Mutating a helical minibinder against a Mycoplasmatota sigma factor

The binder covered a largely helical, acidic surface on a Sigma-70 family RNA polymerase sigma factor from Mycoplasmatota. The site ran from exposed hydrophobic side chains on the target's first helix to a short loop flanked by glutamates. Every structure and binding outcome described here was predicted by computation, and none was measured.

Target sequence, possibly one domain of the protein: METLEERNEIIALYEKYGDLLAQSQKQALHLHLIEDLSYSEIGEELAMTRSGAYDAVKKAKLKLKDISKKINNN

Starting binder, 86 residues: MSEEERRRRREAERLAEEFLELAKELFRKLRELAKKTGDGEKIERMRRLRERLSKLKVQVIKNYVAMLDEIAREIEIVREILRALD

Modelled complex:
Amino acid sequence: METLEERNEIIALYEKYGDLLAQSQKQALHLHLIEDLSYSEIGEELAMTRSGAYDAVKKAKLKLKDISKKINNN
Amino acid sequence: MSEEERRRRREAERLAEEFLELAKELFRKLRELAKKTGDGEKIERMRRLRERLSKLKVQVIKNYVAMLDEIAREIEIVREILRALD
Repeated sequence: METLEERNEIIALYEKYGDLLAQSQKQALHLHLIEDLSYSEIGEELAMTRSGAYDAVKKAKLKLKDISKKINNN
Repeated sequence: MSEEERRRRREAERLAEEFLELAKELFRKLRELAKKTGDGEKIERMRRLRERLSKLKVQVIKNYVAMLDEIAREIEIVREILRALD
């Protein structure tokens, strides 16, 4: 289970940079982060596999962190 | 950090976690009800409630230490909503 601090960090990034994500990644992250869907439930909602949902959420988080790193390091 | 600040943070974390569990239950209930009804008005009301809950959840996660008393009140409100939806 993610700590409150970890969730806080990702939510802050999502609020600042979420619109820069691909639509499927944004949708998957919202369902996972905000609505607490499991990867299987996200797959059902978005018509993708559990693995695809996991990958979309993972890539969404990595993308947000990468965007933040590039902006803050410059 | 003083012992009083540590105690307050622990209490705020406890309340935030309780709220998040109740919010998770409410999100699931609202999705289930929206799928079962063909009434567009009810579907839209449940969507608006999910949107408000999403914004509140974000505020709780960001500000739980500062919001301790408000979180306690929101817990009661979410419990009342869940009871009404049963």

The binder's first helix stretched from target L4 to the loop at target D36 and L37, while its second helix lay against target N8, I11 and E15. Each variant was made from, and compared with, the working design, meaning the best one so far. Below, target residues are labelled as such, and all others belong to the binder.

The first variant combined E13V, F27Y and R31Q in the first helix. E13 had rested on target L4 and F27 on target I34 and E35, while R31 had paired with target E35 and touched target L37. Predicted affinity fell. No reliable bound arrangement emerged, so the loss of R31's charge is only one possible cause.

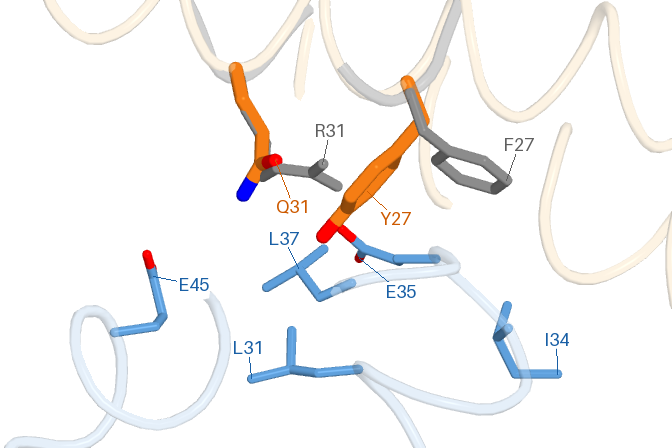
F27Y and R31Q laid onto the earlier design's pose, with old side chains gray, new ones orange, and target residues including I34, E35, L37 and E45 blue. Here and below, any dashes link polar atoms that lie close in one sampled model; only those that persist from model to model count as bonds in the text.

Next came E17Y, L20W and R28H, also in the first helix. E17 had grazed target L4, L20 had grazed target L4 and R7, and R28 had no consistent partner. The set was computed to be neutral. Both aromatic rings settled against target L4, but second-helix contacts with target R7, N8 and L33 dropped away, perhaps cancelling any benefit.

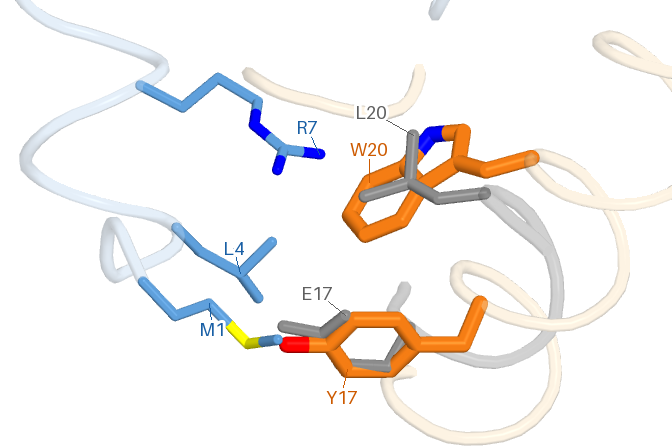
L20W and E17Y beside target M1, L4 and R7.

E17Y was then combined with Y64P and D86Q. E17 had only brushed target L4, Y64 had leaned on it from the second helix, and the terminal D86 had no regular contact. Predicted affinity held level. Y17 met target T3 and L4, hydrogen bonding to the latter's backbone, while P64 hardly reached target L4. Packing gained on one side may have replaced packing lost on the other.

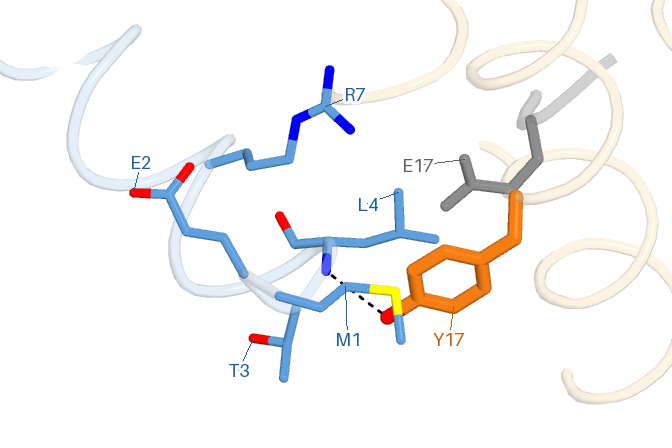
E17Y with target residues M1 through L4 and R7.

Y64Q alone replaced the ring lying on target L4 with a polar amide. It left predicted affinity essentially unchanged. Q64 found no lasting partner, and E13 also slipped off target L4, suggesting that the tyrosine contributed little.

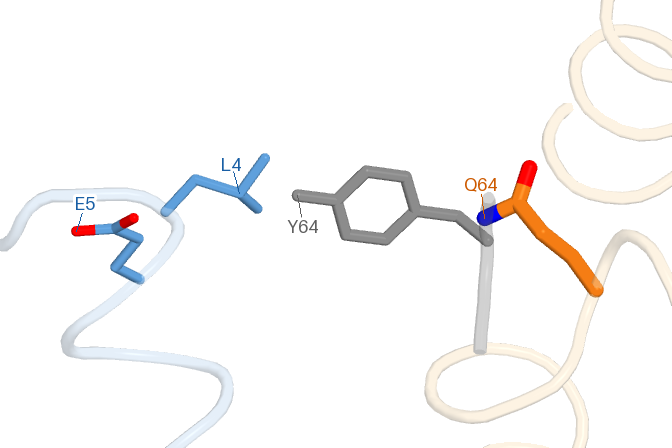
Y64Q near target L4 and E5.

K62L changed a second-helix lysine that had formed a salt bridge with target E15 and a backbone hydrogen bond to target N8. The mutation was computed to be favorable and entered the working design. L62 nestled against target I11 and A12. In this setting, covering that nonpolar patch probably repaid the loss of an exposed ion pair.

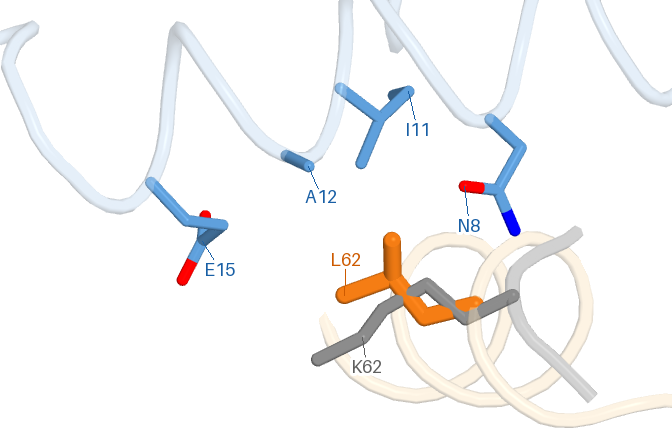
K62L among target N8, I11, A12 and E15.

K24E and R31Q were tried on that background. K24 had lain against target D36, while R31 had bridged to target E35 and E45 and touched target L37. Predicted affinity fell sharply, and the binder could not be placed with confidence. Removing positive charges and adding a negative one opposite an acidic patch was the likely problem, though the two mutations' effects could not be separated.

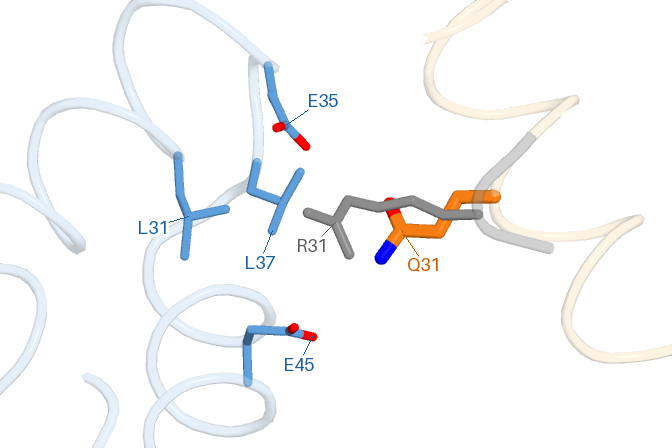
R31Q with target L31, E35, L37 and E45.

Another variant carried E13R, L20Y and E21Q in the first helix. E13 had contacted target L4, L20 had skimmed target L4 and R7, and E21 had no stable partner. Computed binding stayed about the same. None of the new side chains engaged the target consistently, which suggests that these positions were peripheral.

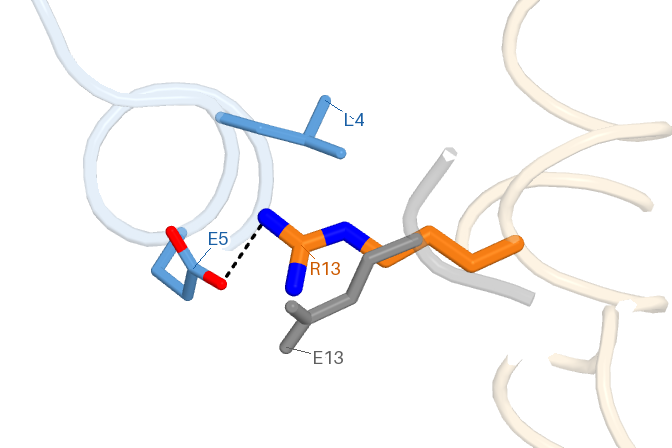
E13R near target L4 and E5.

K24A and F27K altered the residues facing the target loop, where K24 had touched target D36 and F27 had covered target I34 and E35. Predicted affinity rose, and both mutations joined L62 in the working design. A24 still touched target D36, while K27 formed a salt bridge with it and hydrogen bonded to the backbone of target I34. R31 also shifted, bonding to the backbone of target E35 and D36 and pairing with target E41 in place of target E45. A positive charge seemed better placed at position 27 than at 24, although neither mutation was tested alone.

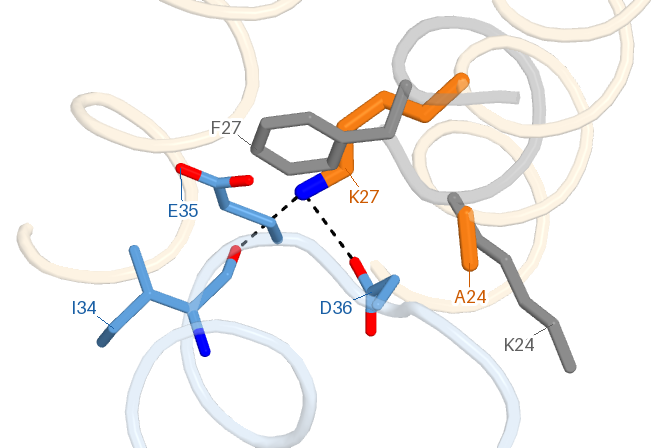
F27K and K24A facing target I34, E35 and D36.

The following variant combined R28H, the reversion L62K, and R79K. L62 had sat on target I11 and A12, while neither arginine had a persistent contact. The combination was computed to be favorable and became the working design. H28 hydrogen bonded to target E41, K62 regained the salt bridge with target E15, and K79, in the second helix, had no steady partner. The new polar contacts may explain the gain. Since leucine had earlier outperformed lysine at 62, however, the reversion itself need not have helped.

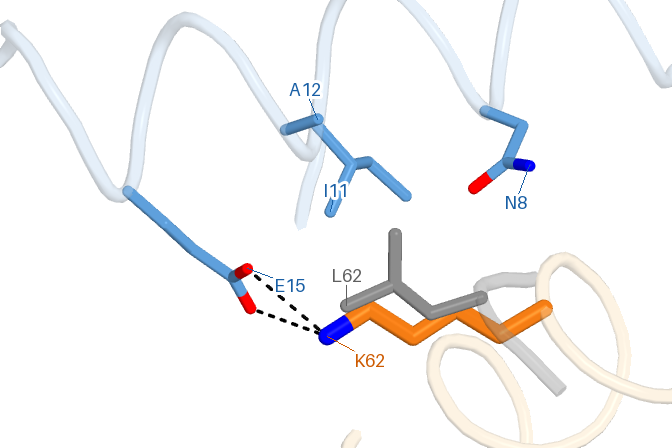
L62K among target N8, I11, A12 and E15.

E17G, R31L and I61M spanned both helices. By now E17 touched target L4 and paired with target R7, R31 held the target loop backbone and target E41, and I61 lay across target R7, N8 and I11. There was a large fall in predicted affinity. G17 lost its contacts and L31 merely rested on target L37 and E41, whereas M61 kept the isoleucine's neighbors. Losing the arginine's polar bonds was a plausible cause, and glycine may also have loosened the helix.

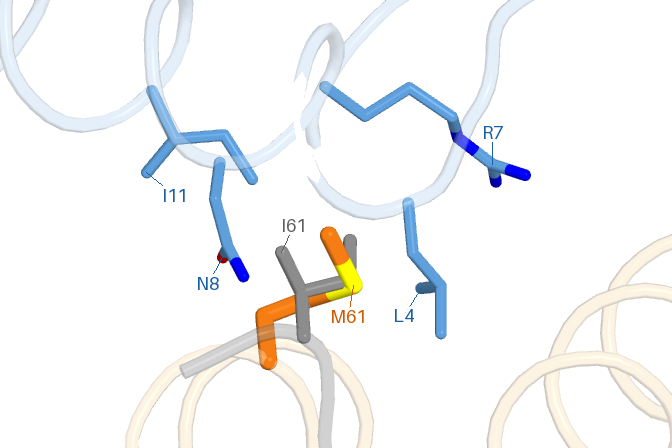
I61M against target L4, R7, N8 and I11.

E32S and Y64F changed a first-helix glutamate close to the like-charged target E41 and the tyrosine on target L4. Together they made no appreciable difference to predicted affinity. S32 had no regular contact, and F64 stayed on target L4. Apparently neither the repulsion nor the tyrosine hydroxyl mattered much.

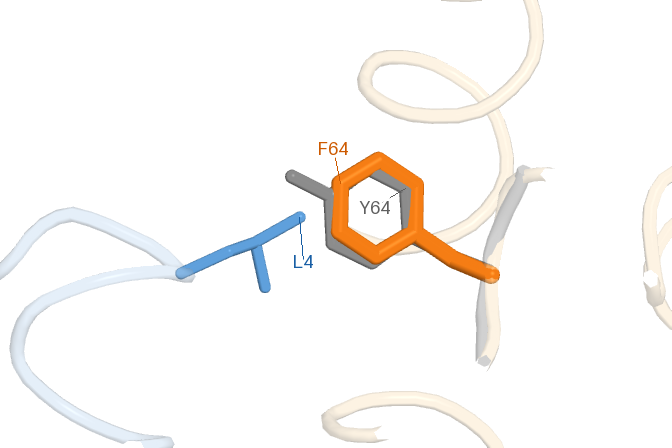
Y64F beside target L4.

K27R exchanged one basic residue for another where the lysine had bonded to target D36 and the backbone of target I34. It was computed to be strongly unfavorable. R27 made the same contacts, so these did not explain the result. Possibly the broad guanidinium group fitted the site less comfortably than lysine's compact amine.

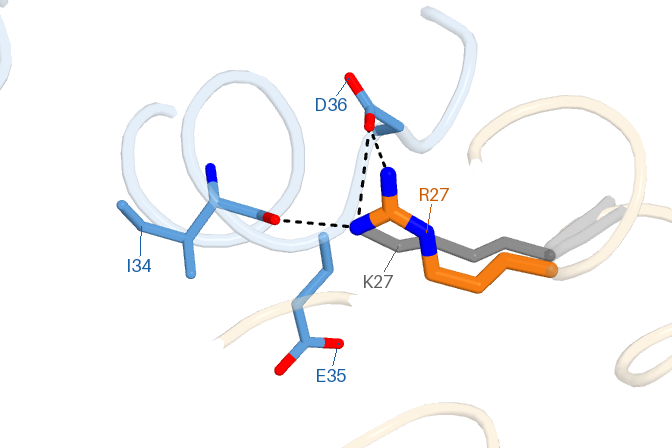
K27R facing target I34, E35 and D36.

A16P replaced a first-helix alanine that sat against target L4. Predicted affinity fell steeply. P16 still touched target L4, while V65 reached target N8 and D69 came near the like-charged target E5. Proline lacks the backbone hydrogen that a helix uses for bonding, so it may have distorted this stretch, even though a variant with proline at 64 had been tolerated.

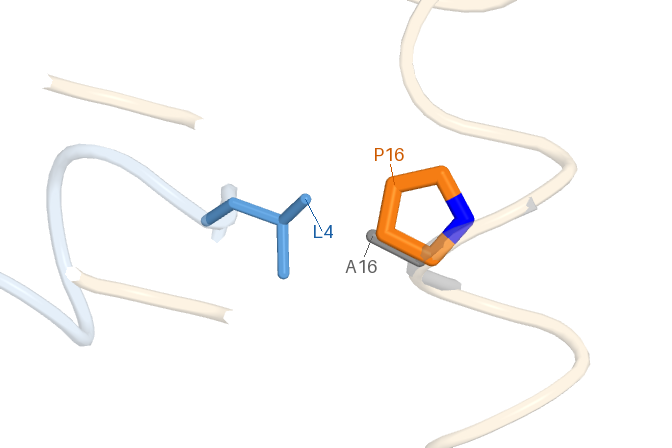
A16P beside target L4.

E13W, K27N and R31Y came next. E13 had touched target L4, while K27 and R31 had bonded to the target backbone around the loop and paired with target D36 and E41, respectively. This set was computed to be highly unfavorable. W13 stayed on target L4, N27 bonded to the backbone of target E35 and D36, and Y31 hydrogen bonded to target E44 and E45. Neutral hydrogen bonds seemed a poor substitute for salt bridges on such an acidic surface.

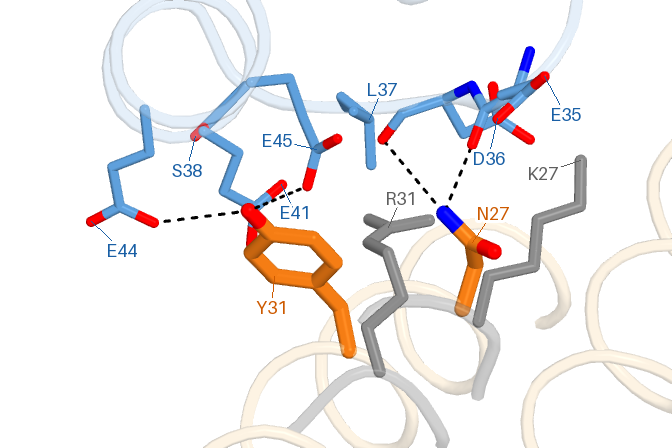
R31Y and K27N with target E35, D36, L37, E41, E44 and E45.

A further variant joined E17S, K27F and I61H. E17 had contacted target L4 and R7, K27 had engaged target I34 and D36, and I61 had covered target R7, N8 and I11. Predicted affinity fell a long way. S17 disengaged, F27 returned to target I34 and E35 without the lysine's polar bonds, and H61 kept its neighbors while hydrogen bonding to target N8. Losing K27 probably contributed, though a polar ring against target I11 could also have been costly.

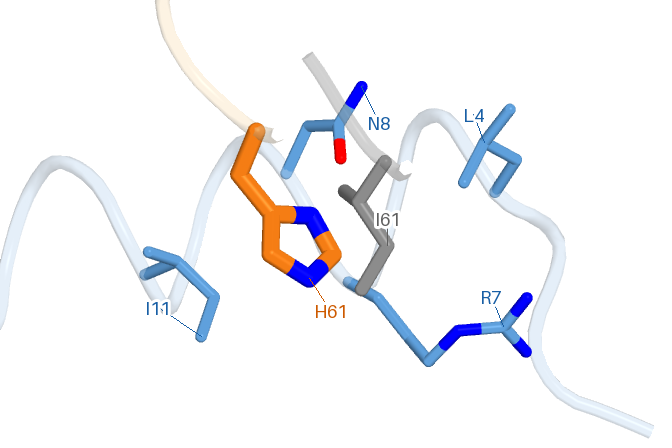
I61H against target L4, R7, N8 and I11.

L20I, R31T and Y64F were made together. L20 had lightly touched target L4 and R7, R31 had spanned the target loop and target E41, and Y64 had rested on target L4. The computed effect was very unfavorable. I20 and F64 behaved like their predecessors, but T31 scarcely reached target E41. Because Y64F had appeared in a neutral variant, the short, uncharged threonine was the likeliest cause.

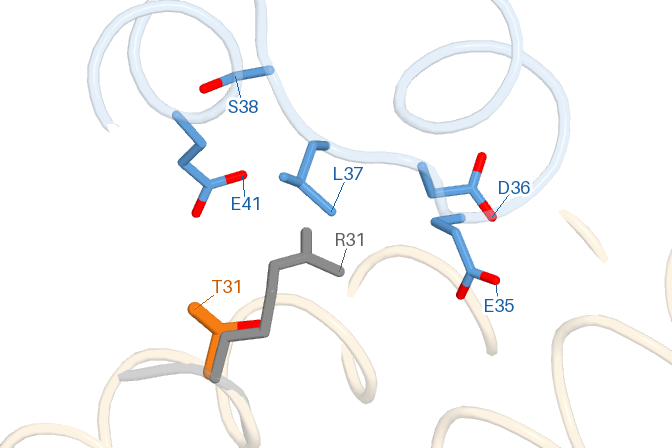
R31T with target E35, D36, L37, S38 and E41.

E13K reversed the charge of a side chain lying on target L4. Predicted affinity was about the same, and the mutation was not kept. K13 retained that contact and added a salt bridge with target E5, while A16 lost its contact with target L4. An exposed ion pair at the rim was probably worth little.

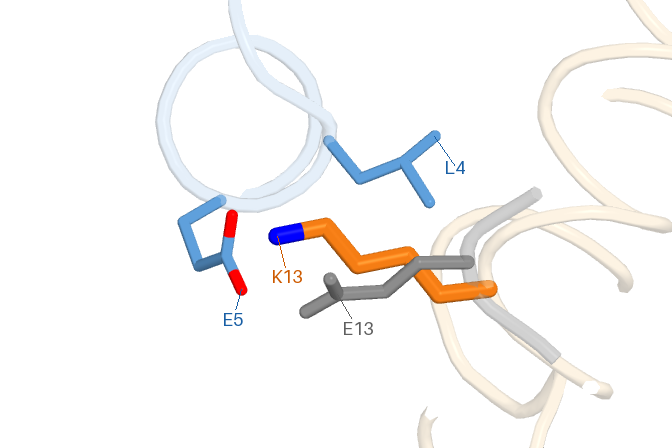
E13K near target L4 and E5.

The best design overall was the one produced by the R28H, L62K and R79K variant. With position 62 back at lysine, it differed from the start by K24A, F27K, R28H and R79K. Its predicted affinity was far higher than the starting binder's, and its interface was modelled with confidence.

Final sequence: MSEEERRRRREAERLAEEFLELAAELKHKLRELAKKTGDGEKIERMRRLRERLSKLKVQVIKNYVAMLDEIAREIEIVKEILRALD

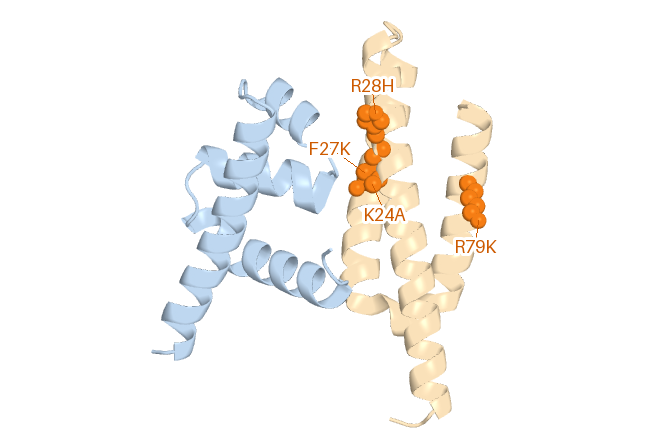
The whole final complex, with the target pale blue, the binder pale orange, and side chains that differ from the start as orange spheres.

For this target, the predictions favored well-placed positive charge around the acidic loop. That meant lysine at 27, reaching target D36 and the backbone of target I34, and arginine at 31, reaching the loop backbone and target E41. Even arginine could not stand in at 27, and every variant that replaced R31 lost predicted affinity, although each carried other mutations too. A small residue at 24 and a hydrogen-bonding histidine at 28 accompanied the gains.

Against the target's first helix, the predictions favored keeping hydrophobic I61 over target R7, N8 and I11, though it too was never changed alone. Position 62 could use either leucine on target I11 and A12 or lysine on target E15. Positions 13, 20 and 64 near target L4 were permissive, and extra aromatic bulk in that area brought no computed benefit. The changes to avoid were proline at 16, uncharged replacements for K27 or R31, and a shift toward negative charge opposite the acidic loop.